Designing a minibinder for UPF0102 protein AUR63_03510

The target, UPF0102 protein AUR63_03510 from Chromatiales: MRRWWPVRRRPDPEPTDRRERGQQAEALALAHLERAGLTRLETNARAGRGEIDLILRDGDTLVFVEVRARKGGALVSAAESLSTRKCAKVRETAERLIARRPEWQALYCRFDVVAVTLAANRTPEIQWLPDAF

The starting 70-residue minibinder: MERFIRQIVNGFGSDEIFHALLRANSPEEVERIFAEALRRLDPDSAEGRRAQRLYRRFEFHDRLQRALAA

Here is the predicted structure of the unmutated complex.
Amino acid sequence: MRRWWPVRRRPDPEPTDRRERGQQAEALALAHLERAGLTRLETNARAGRGEIDLILRDGDTLVFVEVRARKGGALVSAAESLSTRKCAKVRETAERLIARRPEWQALYCRFDVVAVTLAANRTPEIQWLPDAF
Amino acid sequence: MERFIRQIVNGFGSDEIFHALLRANSPEEVERIFAEALRRLDPDSAEGRRAQRLYRRFEFHDRLQRALAA
Repeated sequence: MRRWWPVRRRPDPEPTDRRERGQQAEALALAHLERAGLTRLETNARAGRGEIDLILRDGDTLVFVEVRARKGGALVSAAESLSTRKCAKVRETAERLIARRPEWQALYCRFDVVAVTLAANRTPEIQWLPDAF
Repeated sequence: MERFIRQIVNGFGSDEIFHALLRANSPEEVERIFAEALRRLDPDSAEGRRAQRLYRRFEFHDRLQRALAA
């Protein structure tokens, strides 16, 4: 008599490479912002050589979001780790995107950071920093 | 410009910066008001951090308007 058990479904692999962590972080950040009442407009929008992770609307304000995925244990705030050059590149990209979208040109603009801390066997931690840059 | 300034100003509430910004007639005057405010305020205070945030919004708006006009 065989004592074989059916092969169990393998648990989904944890995010182990940078691309997968980034995609997971963006999805978590988007869900967090939508629960806070923001409306999704675009994801991974590109202009020139730049890219913006998330673009949402909060009333009369366009919100451009940089998502930072981190491993657990980091103590440095996401705002403190974002370089001046990266901030300028995101703002430049936003300008190019707005220039091509007349419906956005009457809106106000804001730049936020969302830091997502991913760790094995723990709930992801999300830190939303409005007006971070 | 005036509507944008009013949005920024409402973010300050009733501070002295609010009244000065309401009287501003040009982006250069707004820049001057923010520069003075940021020089006087403790950058680690709540008011100083708020002024920095609002200045960043203004600076982006001003740059965007110049780019759209070009």

Binder helix 4 lies against a target helix bearing R91, E95 and I98, the strand residues C109 to F111, and the loop residues D131 and F133. Binder helix 1 meets target Y108. All structures and outcomes here come from computation, with nothing measured experimentally.

Each candidate mutates the reference, meaning the best binder so far, initially the starting design.

Candidate 1. Q: Binder R56 hydrogen-bonds to the backbone of target D131, binder R57 forms a salt bridge with that aspartate, and binder F60 nestles among target R91, E95, I98, C109 and F111. Does the R56N/R57K/F60S variant retain less affinity than the reference? A: Yes, it is predicted to retain far less. No reliable binding mode emerges. Serine probably leaves the phenylalanine's pocket empty, though all three mutations may contribute.

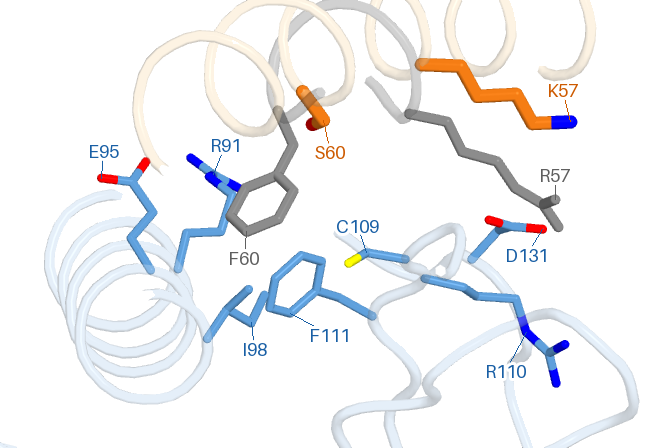
F60S and R57K laid onto the reference pose near target I98, F111 and D131, with old side chains gray, new ones orange and target residues blue. These views use one predicted model apiece and draw its polar contacts as dashes; only those that persist from model to model count as bonds in the text.

Candidate 2. Q: Binder R3 hydrogen-bonds to target Y108, while binder R57 lies against target R110 and pairs with D131. Briefly: R3K plus R57I, and binding? A: They impair it severely in the prediction. The binder's placement becomes uncertain. Isoleucine cannot form a salt bridge, and the shorter lysine may miss the tyrosine.

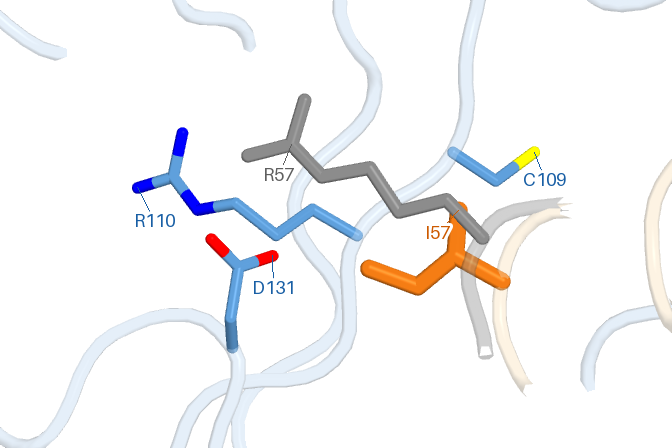
R57I beside target C109, R110 and D131.

Candidate 3. Q: Binder F4 touches target Y108, binder R63 pairs with target E95, and binder L64 rests on target E95 and I98. Up, down, or flat: binding after F4H, R63F and L64A? A: Sharply down, as computed. The complex is poorly defined, plausibly because a charge pair and nonpolar surface disappear together.

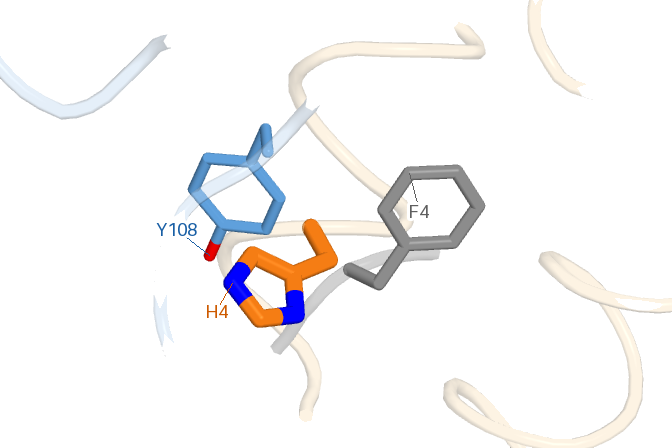
F4H laid onto the reference pose beside target Y108.

Candidate 4. Q: On binder helix 4, Y55 has no lasting target contact, while L64 meets target E95 and I98. Does Y55L with L64V sacrifice binding strength? A: No, predicted strength is roughly preserved, and the reference stands. Valine keeps the I98 contact without reaching E95, suggesting that a smaller nonpolar side chain suffices.

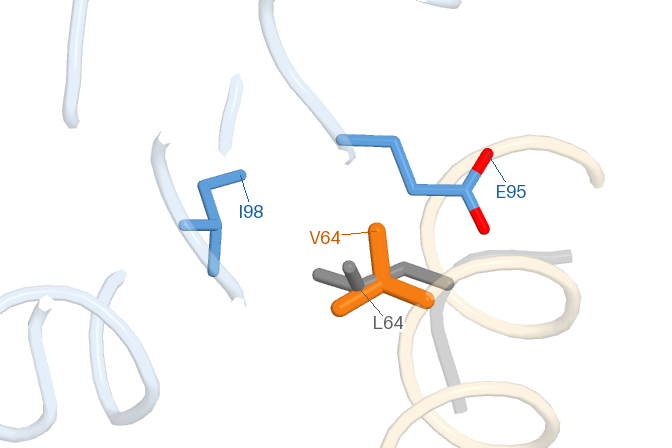
L64V beside target E95 and I98.

Candidate 5. Q: Binder F4 touches target Y108, binder R53 touches target D131, and binder F60 fills the pocket by target F111. With F4M, R53H and F60I, is binding tightened or loosened? A: Greatly loosened, by the look of the model. No dependable arrangement appears. Branched isoleucine may be a poor substitute for a flat ring, although its effect is not isolated.

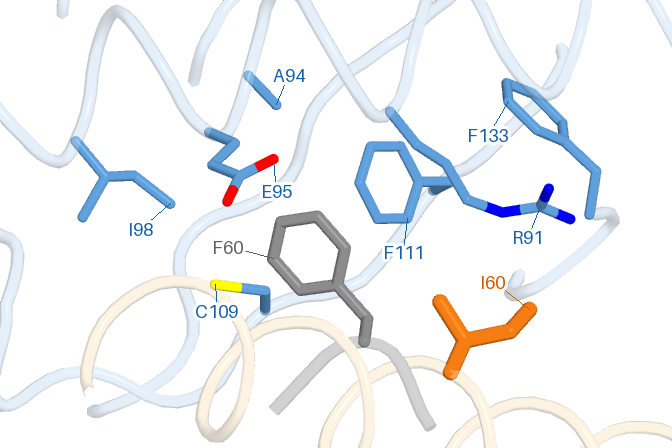
F60I among target R91, I98, C109 and F111.

Candidate 6. Q: Binder A20, on helix 2, makes no steady contact, and binder L64 meets target E95 and I98. Would A20D with L64V hurt the binder's grip? A: No, it is predicted to improve it, and both mutations enter the reference. Binder V64 touches target I98, while binder D20 finds no steady partner, so these contacts do not explain the gain. Given candidate 4, either A20D helps or Y55L masks a benefit of valine.

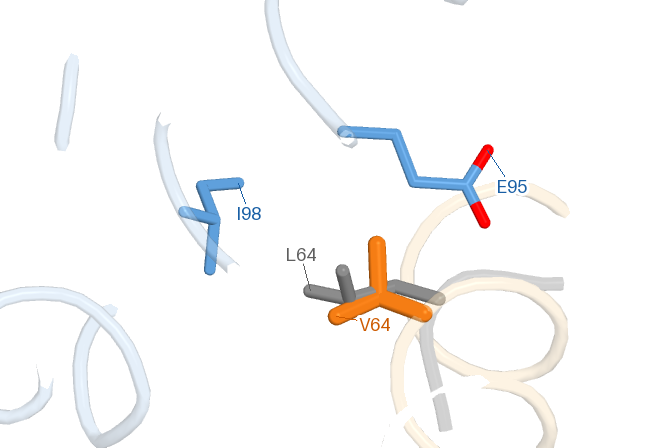
L64V next to target E95 and I98.

Candidate 7. Q: Binder R53 and R56 contact target D131, with R56 also reaching target F133, and the pocket around binder F60 now includes target A94. Does the R53N/R56Y/F60Y variant retain less affinity than the reference? A: Yes, far less is expected. The binder cannot be placed with confidence. Burying tyrosine's hydroxyl could be costly, as could removing two positive charges near an aspartate.

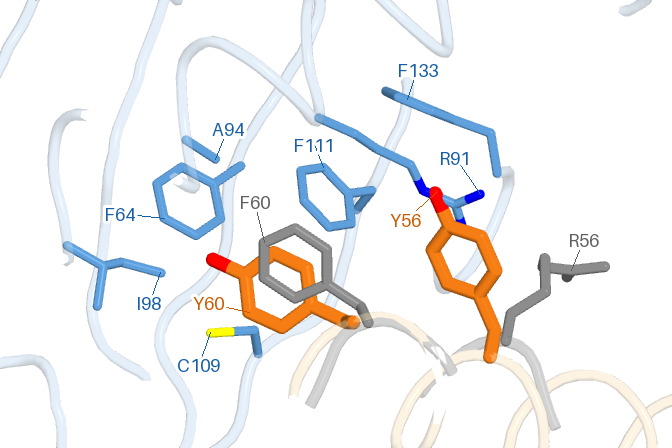
F60Y and R56Y laid onto the reference pose near target R91, I98, F111 and F133.

Candidate 8. Q: Binder F4 leans on target Y108, while binder F60 and V64 share target I98. Briefly: F4W, F60M and V64I, and binding? A: They greatly impair predicted binding. No trustworthy pose results. All three replacements are hydrophobic, which suggests that shape matters as well as greasiness.

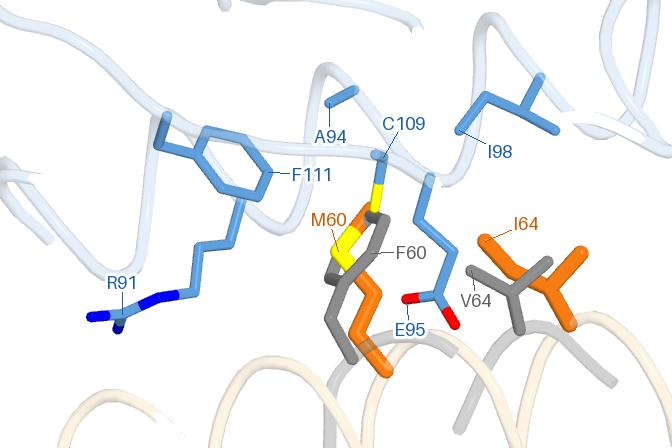
F60M and V64I near target E95, I98 and F111.

Candidate 9. Q: On binder helix 4, E59 has no steady partner and Q65 only grazes target Q105. Up, down, or flat: binding after E59Q and Q65R? A: Down, in the prediction. Neither new residue holds a target contact, although binder A67 and L68 gain contacts with target E95 and A99, respectively. These changes leave the decline unexplained.

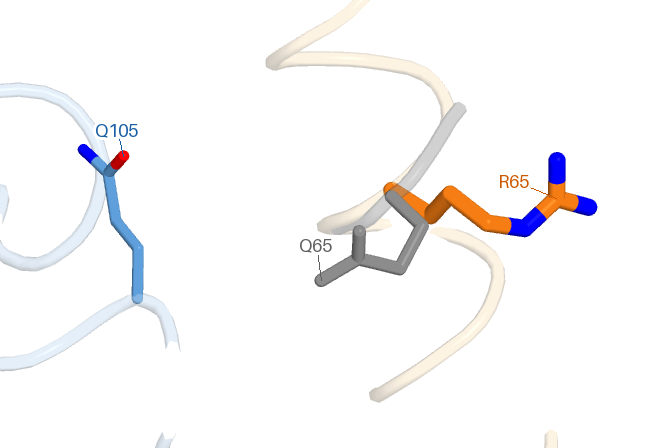
Q65R near target Q105.

Candidate 10. Q: Binder Q7, on helix 1, rests against target Y108, and binder R53 against target D131. Does Q7I with R53Y sacrifice binding strength? A: Yes, much of the modelled strength is sacrificed. The new contacts are uncertain, but losing a positive charge beside the aspartate is one plausible cause.

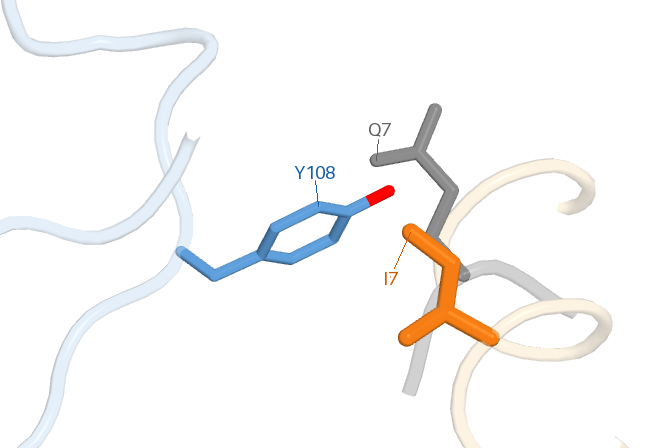
Q7I beside target Y108.

Candidate 11. Q: Binder Q7 touches target Y108, while binder R56 and R57 engage the backbone and side chain of target D131. With Q7Y, R56V and R57H, is binding tightened or loosened? A: Much loosened, as computed. No convincing complex emerges. Valine and the mostly neutral histidine probably cannot replace the arginines' reach and charge.

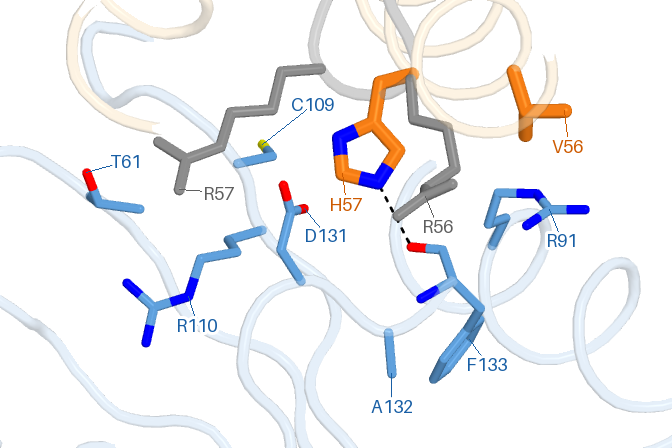
R57H and R56V near target R110, D131 and F133.

Candidate 12. Q: Binder R56 contacts target D131 and F133, close to the like-charged target R91, and binder Q65 brushes target Q105. Would R56G with Q65N hurt the binder's grip? A: Yes, it would greatly weaken predicted binding. The pose becomes unreliable. Glycine removes the side chain and may destabilize helix 4, apparently outweighing any relief of repulsion.

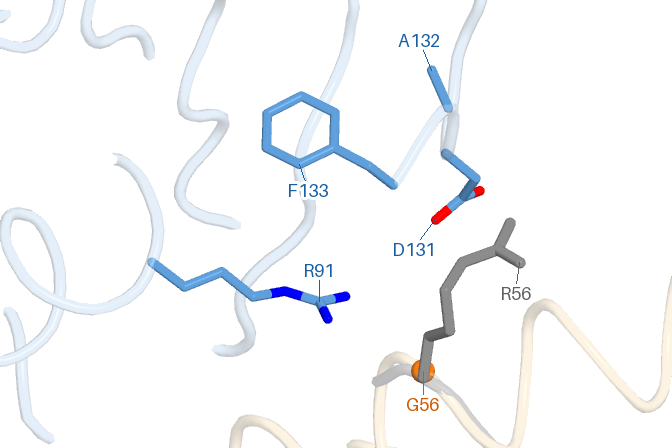
R56G laid onto the reference pose near target R91, D131 and F133.

Candidate 13. Q: Binder I17 and L21, on helix 2, lack steady target contacts, and binder Q65 skims target Q105. Does the I17A/L21F/Q65R variant retain less affinity than the reference? A: No, it is predicted to hold far more, and it becomes the reference. None of the new side chains steadily touches the target, yet the interface shifts. Binder D15 gains a salt bridge to target R110, and binder H19 hydrogen-bonds to target D60 and lies against target Y108. Binder F4 and Q7 leave that tyrosine, and binder R56 loses its backbone hydrogen bond. Repacking within the binder may bring helix 2 onto the target. Q65R also appears in the weaker candidate 9, which points toward I17A and L21F without isolating either.

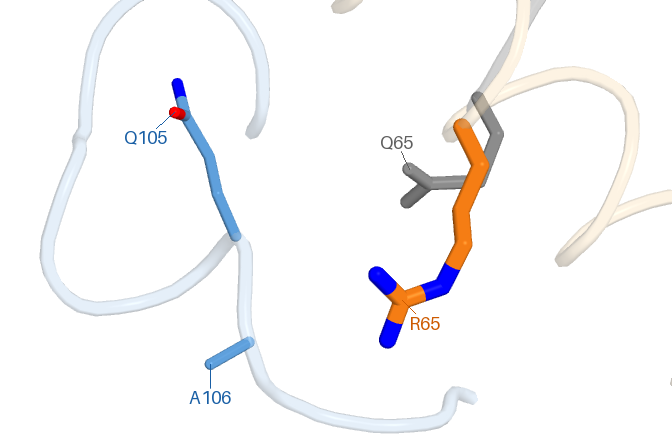
Q65R near target Q105 and A106.

Candidate 14. Q: Binder R23 now forms a salt bridge with target D60 and a hydrogen bond with target Y108, which binder H61 also touches. Briefly: R23E plus H61F, and binding? A: They impair it badly in the model. Placement is uncertain. Glutamate would likely repel the aspartate, and phenylalanine may fit poorly beside the tyrosine.

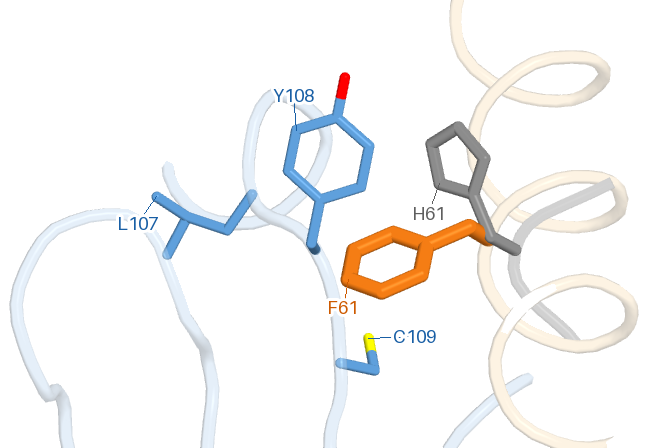
H61F laid onto the reference pose near target L107, Y108 and C109.

Candidate 15. Q: Binder R57 lies against target R110 and pairs with target D131, while binder A67 scarcely reaches target E95. Up, down, or flat: binding after R57N and A67L? A: Far down, by prediction. Binder N57 hydrogen-bonds to the backbone of target C109, binder H61 also meets C109, and binder L67 rests on target E95. However, the D131 salt bridge is gone, binder H19 and R23 lose their bonds to target D60, and binder L22 leaves target Y108. The added contacts seemingly cannot repay these losses.

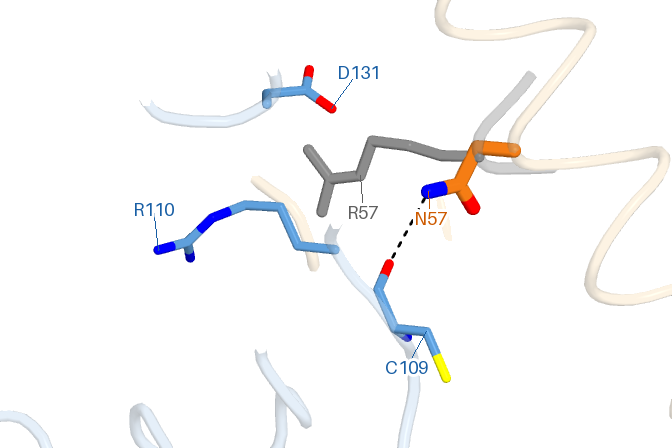
R57N beside target C109, R110 and D131.

Candidate 16. Q: Binder L22 sits against target Y108, and binder F60 occupies the pocket lined by target A94, I98 and F111. Does L22V with F60E sacrifice binding strength? A: Yes, predicted strength falls steeply. No reliable pose remains. Burying a carboxylate among nonpolar groups is probably costly, and valine may fall short of the tyrosine.

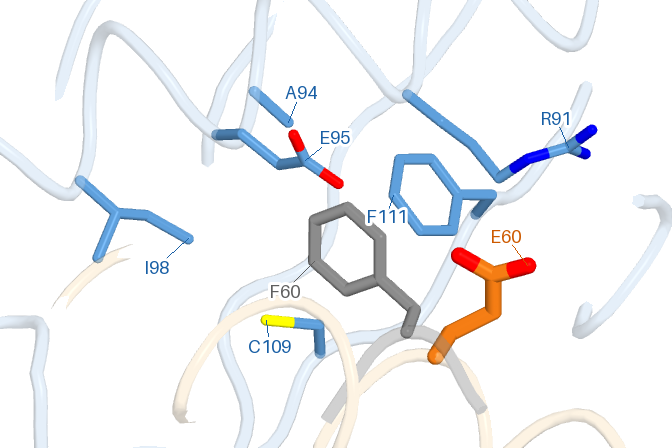
F60E among target A94, E95, I98 and F111.

Candidate 17. Q: Binder R53 hydrogen-bonds to the backbone of target D131, binder R63 pairs with target E95, and binder L68 touches target Q105. With R53L, R63I and L68N, is binding tightened or loosened? A: Greatly loosened, by the look of the prediction. The interface cannot be read with confidence. Leucine and isoleucine cannot supply the arginines' polar bonds, a likely part of the loss.

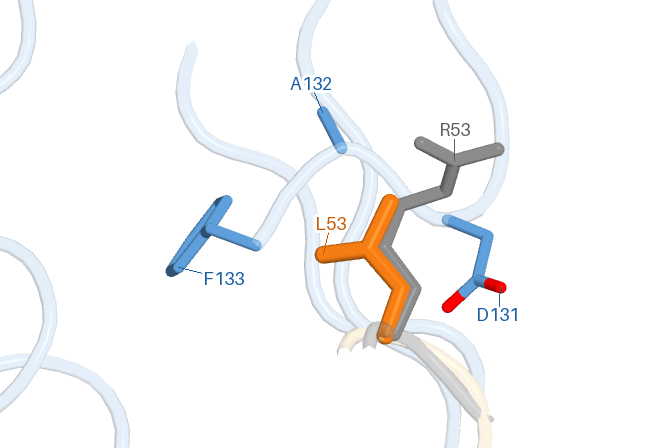
R53L laid onto the reference pose near target D131, A132 and F133.

The best design is candidate 13, which carries I17A, A20D, L21F, L64V and Q65R. It has a confidently modelled interface and is predicted to bind far better than the start.

Its sequence: MERFIRQIVNGFGSDEAFHDFLRANSPEEVERIFAEALRRLDPDSAEGRRAQRLYRRFEFHDRVRRALAA

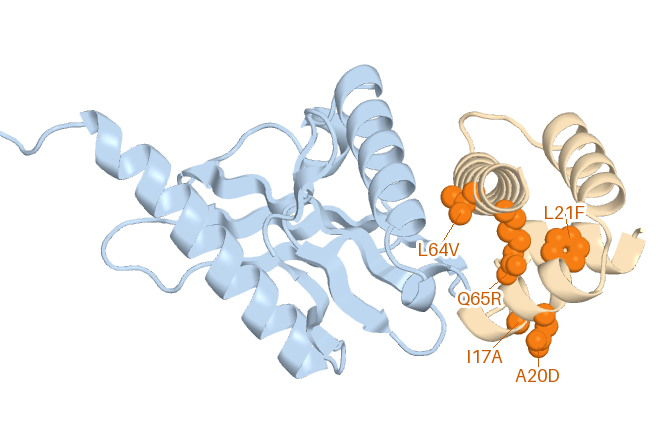
The final complex, with the target pale blue, the binder pale orange and side chains that differ from the start as orange spheres.

The predictions favor a binder with phenylalanine at position 60, seated among target R91, A94, E95, I98, C109 and F111. Around it on helix 4, they favor arginines at 53 and 57 for target D131, arginine at 63 for target E95, and a modest nonpolar side chain at 64 for target I98. Binder H61 and L68 add contacts with target Y108 and Q105, respectively.

On helix 2, the favored arrangement has acidic D15 facing target R110, H19 and R23 bonding to target D60, and nonpolar L22 against target Y108. Binder A17, D20 and F21 accompany the gains without steady target contacts, so positions outside the interface deserve attention too.

The predictions argue against replacing binder F60, even with another hydrophobic or aromatic residue, stripping the interface arginines, placing an acid opposite target D60, or putting glycine at binder position 56. Because every candidate combines mutations, each preference remains an inference, best supported where different substitutions repeatedly fare alike.